# Reading a Mixed Surface: Changes to an Antibody Fv Against ThiS

How does a binder hold a surface where greasy patches sit right beside charges? That is the problem posed by this face of ThiS, the sulfur carrier protein from Capsulimonas, which serves in thiamin synthesis. Valines and isoleucines on its strands want to be covered, while neighboring glutamates and arginines want partners. The binder is an antibody Fv, a VH and a VL domain.

Every structure and every outcome here comes from a prediction model; nothing has been measured in a laboratory.

Target: MKIIVNGDERACDEGATIGSFLEGRNLPSKMVVVEYNGEILRRELYGETSLSEGDVLEIVQMMAGG

Starting design: VH: QVQLVQSGAEVKKPGSSVKVSCKASGGSINDFAVSWVRQAPGQGLEWMGWIIPLLGLINYAQKFQGRVIITADESSNTAYMELNSLKSEDTAVYYCAKQDLKKIGPGRYSFSSTFDIWGQGTMVTVSS VL: DIVLTQTPLSLPVSLGDQASISCRSSQSSPDKYAENREHWYLQKPGQSPKLLIYKLSNRASGVPDRFSGSGSGTDFTLKISRVEAEDLGVYFCSQGSFISSITFGAGTKLELK

This is the structural model for those sequences.
Amino acid sequence: MKIIVNGDERACDEGATIGSFLEGRNLPSKMVVVEYNGEILRRELYGETSLSEGDVLEIVQMMAGG
Amino acid sequence: QVQLVQSGAEVKKPGSSVKVSCKASGGSINDFAVSWVRQAPGQGLEWMGWIIPLLGLINYAQKFQGRVIITADESSNTAYMELNSLKSEDTAVYYCAKQDLKKIGPGRYSFSSTFDIWGQGTMVTVSS
Amino acid sequence: DIVLTQTPLSLPVSLGDQASISCRSSQSSPDKYAENREHWYLQKPGQSPKLLIYKLSNRASGVPDRFSGSGSGTDFTLKISRVEAEDLGVYFCSQGSFISSITFGAGTKLELK
Repeated sequence: MKIIVNGDERACDEGATIGSFLEGRNLPSKMVVVEYNGEILRRELYGETSLSEGDVLEIVQMMAGG
Repeated sequence: QVQLVQSGAEVKKPGSSVKVSCKASGGSINDFAVSWVRQAPGQGLEWMGWIIPLLGLINYAQKFQGRVIITADESSNTAYMELNSLKSEDTAVYYCAKQDLKKIGPGRYSFSSTFDIWGQGTMVTVSS
Repeated sequence: DIVLTQTPLSLPVSLGDQASISCRSSQSSPDKYAENREHWYLQKPGQSPKLLIYKLSNRASGVPDRFSGSGSGTDFTLKISRVEAEDLGVYFCSQGSFISSITFGAGTKLELK
């Protein structure tokens, strides 16, 4: 299935979650903040949030030092 | 309703820094995001960055990354913008503006990119 | 970063005229939430900007119904059906999201002929 991530189309597996998507890209959930379909989600929700066709993710990496 | 009141006008030398305050009333600064937007004389609007104090998140415009520091102090209900290494091109009116943040459920927030309430502006003049 | 191109930059009118202001986004592949990111502001001389239209077509509180916003994809339009003296000033479109910079158009000055 296809989703939008930071403005670009990306393929992801059926049954993927935000959590599994981040793992597949080596993005530790501690180091990112995700906006899922217009909603900012806290990290506790990533593992239980299933992705669907056409979902829109905005992923911000937290930067140390500033 | 929420109001934003900014610190007074400042005159600065090139190479120095300025710190502008934005005090909120009628609501807690933890209930929304604060953006900083500047306007050079006779020019358009230029976004500098925002802070979401409740979530501990800050986003800077790339043009200002490394020169701008945006902070918030919950105890004084005040946001701050500090701009370093000032140049004459930094002469502008600096606005703070409110963006909505709405809790929709446990760990879920709606964040608006609209500026619904603006401070009165702070003129910063950089001249030798 | 996304660039917003406003046209015209100056719009001379007579009171009672229709006015139309365009805003074009450089974003090449807008997603299904693109309209939630498009807003309009009015700045009268000596004043702070004020929110006029948010999320493409919603009027802010107290904004008269002679103002309307529309658009799709990368092309957005603000219309004033009958310009009044209180409508004069500079209009800015804006676009932004959680990850992207918030960007303004260069402004359109609505002024009397």

Residues are numbered sequentially along each chain, not by an antibody scheme. In the starting model, VH Leu55 and Leu57 cover the target's Ile40 and Val33, VH Arg108 forms a salt bridge with its Glu39, and VL Arg37 forms one with its Glu58. Each trial alters the best design so far, called the reference.

## Trial 1: VL lysine 32 to threonine

What happens when a long, charged side chain in CDR-L1 becomes a short, polar one?

Result: the change ranks worse, and the reference stays. Lys32 hydrogen-bonds to the backbone of the target's Gly54 and packs against Val56; Thr32 keeps no steady contact. Threonine is probably too short to replace either.

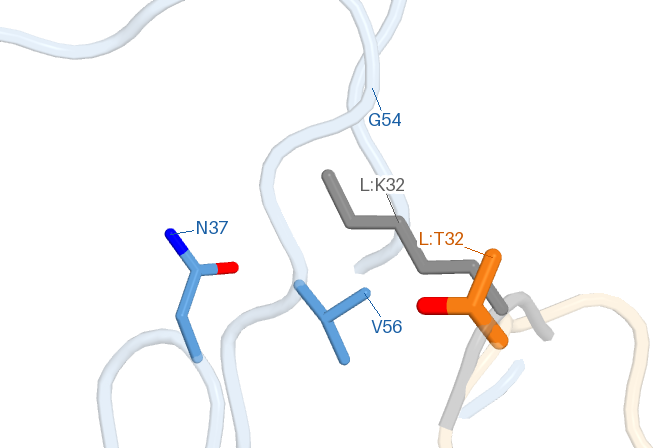
In this close-up of VL lysine 32 to threonine, the old side chain is gray, the new one orange, and the target's Asn37, Gly54 and Val56 blue. Dashes in these pictures mark polar contacts in a single prediction; the text counts only contacts that most of the models share.

## Trial 2: VH leucine 55 to glutamate

Can an acid in CDR-H2 do better than a greasy side chain near the target's arginines?

Result: it is predicted to impair binding, so the reference is unchanged. Leu55 packs on the target's Ile40; Glu55 instead forms a salt bridge with Arg42. Elsewhere, VL Phe98 and Ile99 lose their backbone hydrogen bonds to Glu58. The new charge pair apparently does not repay the lost contacts.

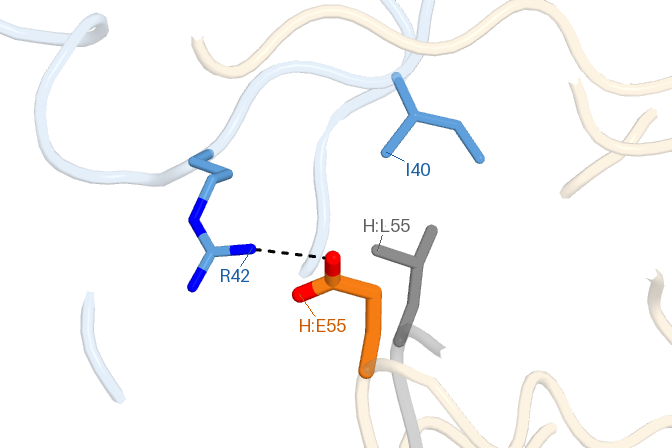
VH leucine 55 to glutamate is shown beside the target's Ile40 and Arg42.

## Trial 3: VL aspartate 31 to phenylalanine

Would a large aromatic ring serve better than a small acid in CDR-L1?

Result: this one ranks lower, and the reference holds. Asp31 packs on the target's Val56, whereas Phe31 moves to Ile4 and Gly7, and neighboring VL Lys32 loses its packing on Val56. The ring may cost more around Val56 than it earns elsewhere.

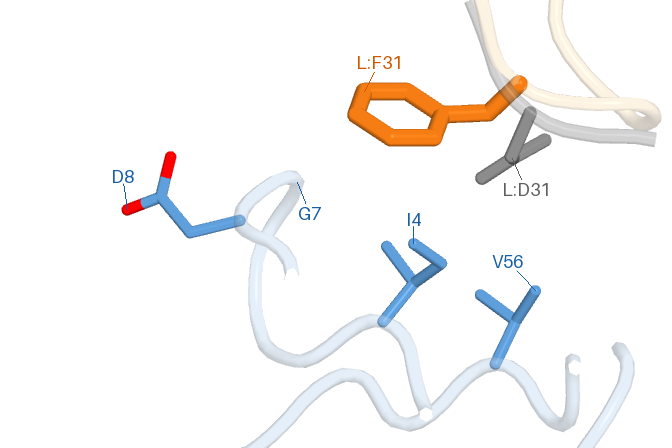
VL aspartate 31 to phenylalanine is shown with the target's Ile4, Gly7, Asp8 and Val56.

## Trial 4: VH glycine 107 to tryptophan, with VL isoleucine 99 to arginine

What if CDR-H3 gains a bulky ring while CDR-L3 trades grease for positive charge?

Result: the pair is predicted to be harmless, ranking about level, and is not carried forward. Trp107 keeps glycine's backbone hydrogen bond with the target's Arg42 and adds packing on Arg42, Glu44 and Leu45. Ile99 packs on Glu58 and Val60; Arg99 gives up Val60 but gains a salt bridge with Glu58 and contacts with Asn6. The contacts do not say why these additions bring no gain, and the two changes cannot be judged separately.

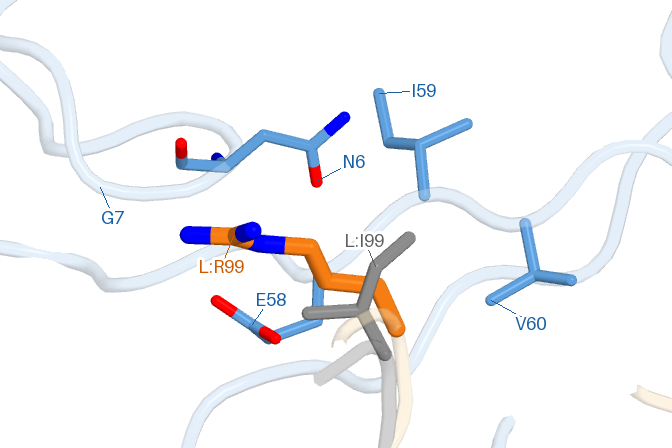
VL isoleucine 99 to arginine is shown near the target's Asn6, Gly7, Glu58, Ile59 and Val60.

## Trial 5: VH isoleucine 58 to tryptophan

Can a CDR-H2 residue with no steady target contact be put to use by a much larger side chain?

Result: the change is predicted to boost binding and becomes the new reference. Trp58 packs on the target's Met62 and hydrogen-bonds to the backbone of Met63. VH Leu57 also reaches Met62, although VH Leu55 and VL Phe98 give up packing on Ile40. A likely reason is that tryptophan offers both a broad greasy surface and a polar group.

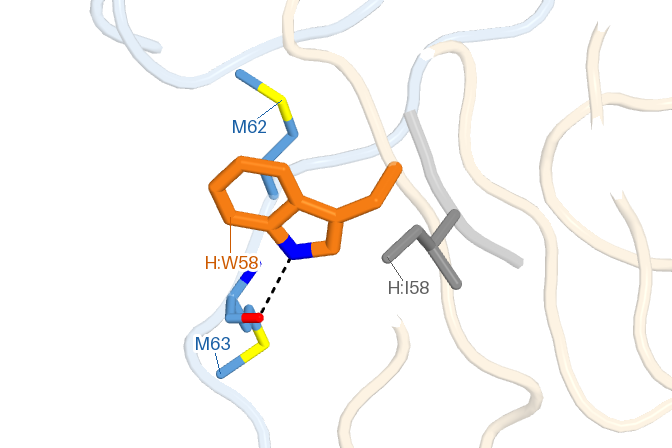
VH isoleucine 58 to tryptophan is shown at the target's Met62 and Met63.

## Trial 6: VH serine 113 to tyrosine

Another idle position, this time in CDR-H3: does a tyrosine find anything to hold?

Result: it ranks better and is carried forward. Ser113 has no steady target contact, while Tyr113 packs on the target's Glu35 and hydrogen-bonds to it. VL Phe98 regains Val33 and Ile40, though VH Trp58 loses its packing on Met62. Tyrosine probably suits this spot because its ring adds surface and its hydroxyl can answer an acid.

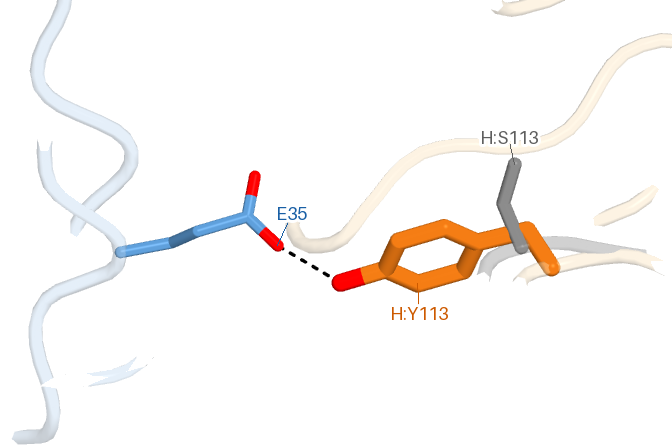
VH serine 113 to tyrosine is shown beside the target's Glu35.

## Trial 7: VH glycine 107 to valine

What does a modest greasy side chain do at this CDR-H3 glycine?

Result: it ranks far worse, and the reference stays. Yet Val107 keeps the backbone hydrogen bond with the target's Arg42 and even adds packing on Arg42 and Leu45. The contacts therefore leave the large drop unexplained.

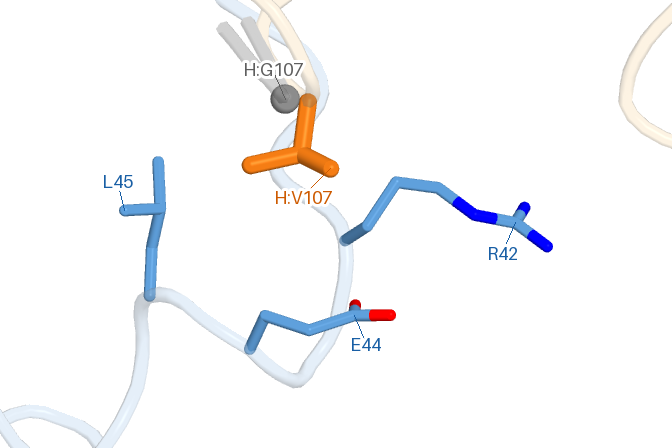
VH glycine 107 to valine is shown with the target's Arg42, Glu44 and Leu45.

## Trial 8: VH valine 34 to isoleucine

Does slightly more grease matter in CDR-H1, at a residue that does not steadily touch the target?

Result: the change is predicted to be neutral, and the reference is kept. Neither Val34 nor Ile34 makes a steady target contact; the one recorded loss is VL Ile99's packing on the target's Ile59. So small a change in size, away from the contacts, plausibly matters little.

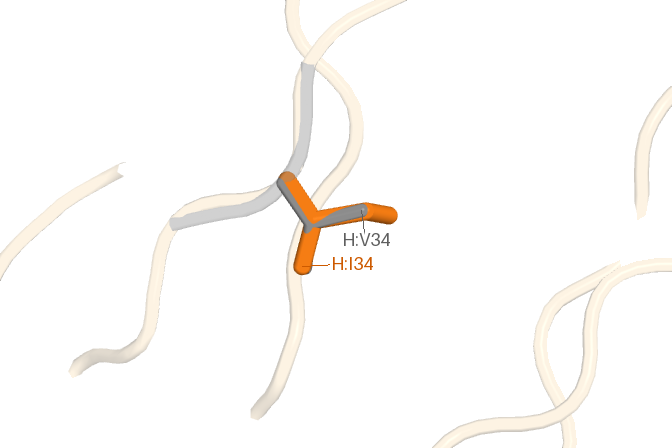
VH valine 34 to isoleucine is shown, with no target residue close enough to be drawn.

## Trial 9: VH leucine 54 to glutamate, with VL glutamate 35 to tyrosine

What if CDR-H2 gains an acid while CDR-L1 swaps one for an aromatic ring?

Result: together they are predicted to diminish binding, and the reference stands. Glu54 gains a hydrogen bond to the target's Arg42, but through its backbone, not its new acid group. Neither Glu35 nor Tyr35 of VL has a steady target contact. Meanwhile VH Arg108 loses packing on Leu45, and VL Pro30 and Asp31 lose Ile4. Those losses may explain the result, but not which change is responsible.

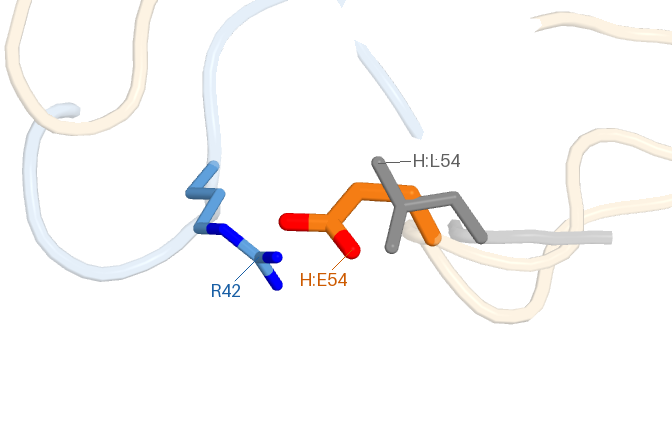
VH leucine 54 to glutamate is shown near the target's Arg42.

## Trial 10: VL aspartate 31 to glutamate

If the charge stays and only the length grows, does CDR-L1 notice?

Result: yes, it ranks worse, and the reference does not move. Asp31 packs on the target's Ile4 and Val56 while lying close to the like-charged Glu58. Glu31 escapes that like charge but keeps no steady contact at all. The lost packing probably outweighs the relief.

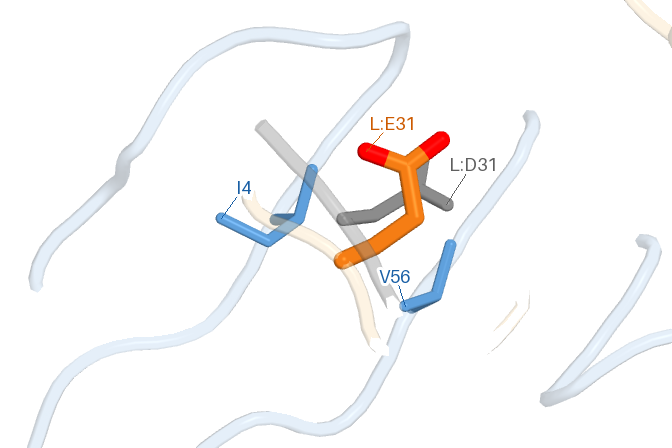
VL aspartate 31 to glutamate is shown with the target's Ile4 and Val56.

## Trial 11: VH leucine 57 to phenylalanine, with VL serine 100 to leucine

Can more greasy surface in both CDR-H2 and CDR-L3 improve the fit?

Result: the pair is predicted to improve binding and becomes the new reference. Leu57 packs on the target's Val33 and Met62; Phe57 covers those plus Ile40 and Arg43. Ser100 has no steady contact, while Leu100 packs on Val33, Glu35, Glu58 and Val60. The pose shifts, and VH Leu55 and Gly56 gain backbone hydrogen bonds to Arg43. Greater greasy coverage is a reasonable explanation, but the credit cannot be divided.

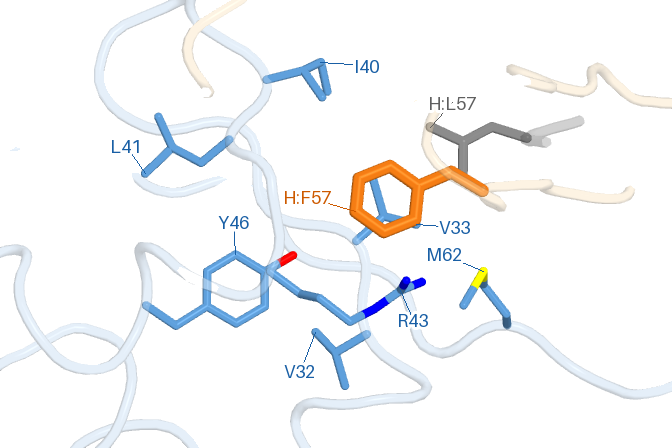
VH leucine 57 to phenylalanine is shown with the target's Val33, Ile40, Arg43 and Met62 among its neighbors.

## Trial 12: VH phenylalanine 57 to proline, with VH tyrosine 113 to phenylalanine

How much rests on the ring in CDR-H2 and the hydroxyl in CDR-H3?

Result: the double change ranks far lower, and the reference remains. Pro57 keeps the target's Val33 and Met62 but loses Ile40 and Arg43. Phe113 has no hydroxyl, so the hydrogen bond to Glu35 goes and only marginal contact is left. The backbone bonds from VH Leu55 and Gly56 to Arg43 vanish too. Lost surface and polarity both plausibly contribute, in unknown shares.

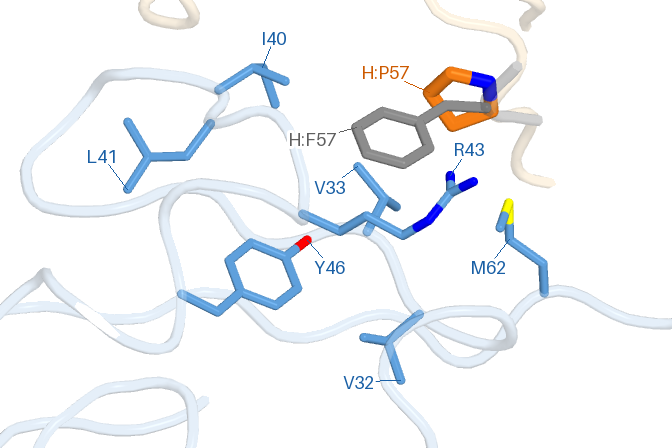
VH phenylalanine 57 to proline is shown with the target's Val33, Ile40, Arg43 and Met62 among its neighbors.

## Trial 13: VH glycine 107 to proline

And if the CDR-H3 glycine becomes a rigid proline?

Result: it is predicted to be strongly harmful, so the reference is retained. As with valine, the backbone hydrogen bond with the target's Arg42 survives and packing on Arg42 and Leu45 appears. VH Trp58 does lose Met31, but the contacts do not account for so large a fall.

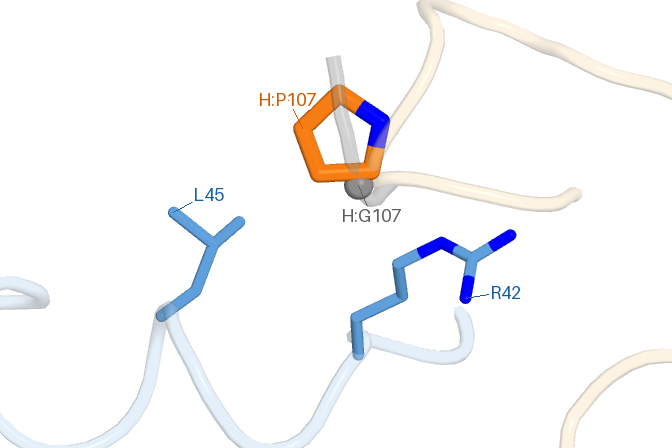
VH glycine 107 to proline is shown beside the target's Arg42 and Leu45.

## Trial 14: VH tyrosine 109 to asparagine

Tyr109 in CDR-H3 meets the target's Ile40 backbone to backbone. Does its side chain matter?

Result: the change ranks far worse, and the reference stays. The model offers no placement of Asn109 that can be trusted, so its contacts cannot be read. Asparagine lacks tyrosine's large aromatic ring, which may matter, but the known contact involves only the backbone and does not settle the cause.

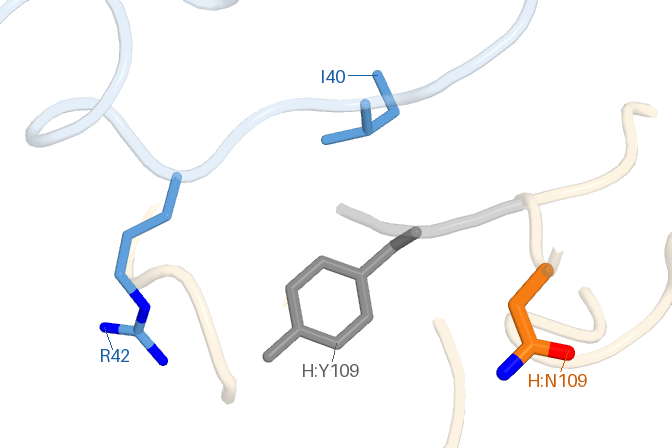
VH tyrosine 109 to asparagine, laid onto the earlier design's pose, is shown near the target's Ile40 and Arg42.

## Trial 15: VH asparagine 59 to proline

Can CDR-H2 accept a proline next to Trp58?

Result: it is predicted to impair binding severely, and the reference is unchanged. Asn59 packs on the target's Val60; Pro59 has no steady contact. The pose shifts, costing VH Trp50 its packing on Val33 and VH Leu55 and Gly56 their backbone bonds to Arg43. New contacts, including Phe57 on Val60, evidently do not compensate. Proline's rigidity may disturb the loop.

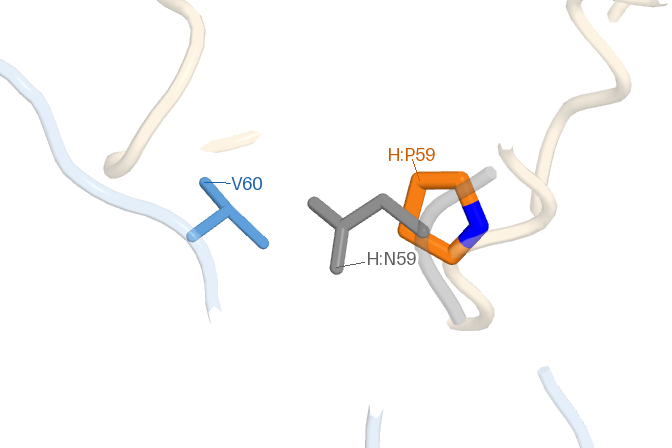
VH asparagine 59 to proline is shown beside the target's Val60.

## Trial 16: VH glycine 107 to threonine, with VH tyrosine 109 to asparagine

What if two nearby CDR-H3 residues both become small and polar?

Result: the pair ranks far worse and is not carried forward. Again the model settles on no dependable placement, so neither new residue's contacts can be read. The reference has backbone hydrogen bonds from Gly107 to the target's Arg42 and from Tyr109 to Ile40. Since Asn109 alone already falls far, this trial says little about Thr107.

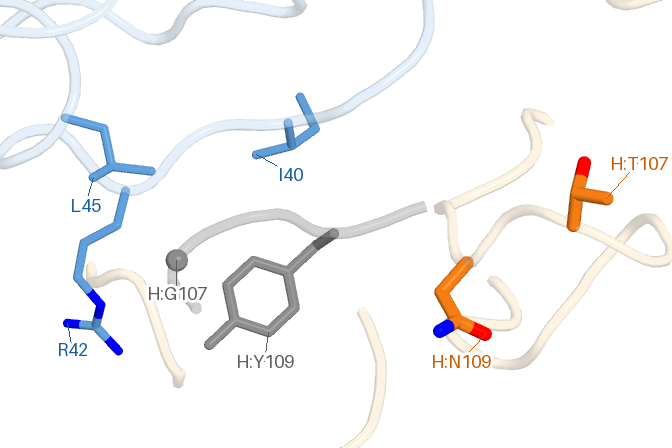
VH glycine 107 to threonine and tyrosine 109 to asparagine, laid onto the earlier design's pose, are shown near the target's Ile40, Arg42 and Leu45.

## The best design

The best design is the reference set in trial 11. It carries VH Phe57, Trp58 and Tyr113 and VL Leu100, and it ranks far better than the start.

Final design: VH: QVQLVQSGAEVKKPGSSVKVSCKASGGSINDFAVSWVRQAPGQGLEWMGWIIPLLGFWNYAQKFQGRVIITADESSNTAYMELNSLKSEDTAVYYCAKQDLKKIGPGRYSFSYTFDIWGQGTMVTVSS VL: DIVLTQTPLSLPVSLGDQASISCRSSQSSPDKYAENREHWYLQKPGQSPKLLIYKLSNRASGVPDRFSGSGSGTDFTLKISRVEAEDLGVYFCSQGSFILSITFGAGTKLELK

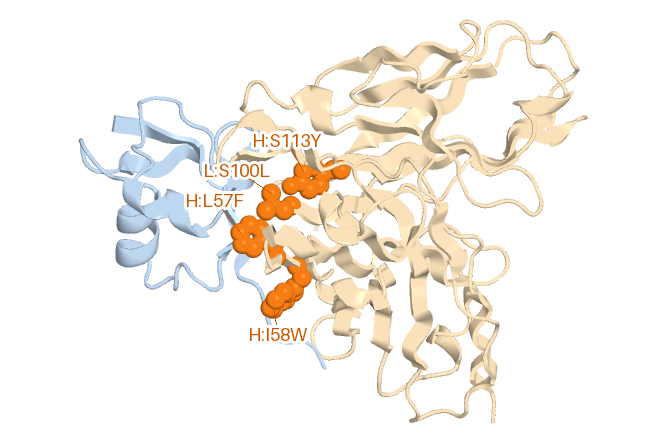
The whole final complex shows the target in pale blue and the binder in pale orange, with side chains that differ from the start as orange spheres.

## What this target wants from a binder

The predictions favor broad, mostly greasy side chains in CDR-H2: an aromatic at VH 58 to cover the target's Met62, and probably one at VH 57 across Val33 and Ile40, though position 57 was only changed alongside others. An acid at VH 55 is disfavored even though it finds Arg42, and so is proline at VH 59.

In CDR-H3, they favor tyrosine at VH 113, which both packs on and hydrogen-bonds to Glu35. Tyr109 is best left alone. Gly107 is also safest kept: valine and proline each fall far, while tryptophan merely holds level alongside a second change.

In VL, the predictions favor keeping Lys32 for Gly54 and Val56, and keeping Asp31, since neither a longer acid nor an aromatic ring does as well. Leucine at VL 100 looks promising over Val33 and Val60, but it arrived together with Phe57.

The broader lesson is to cover the grease, answer the acids with side chains that also pack, and be wary of judging by contacts alone: several changes here gain contacts and still rank no better, or far worse.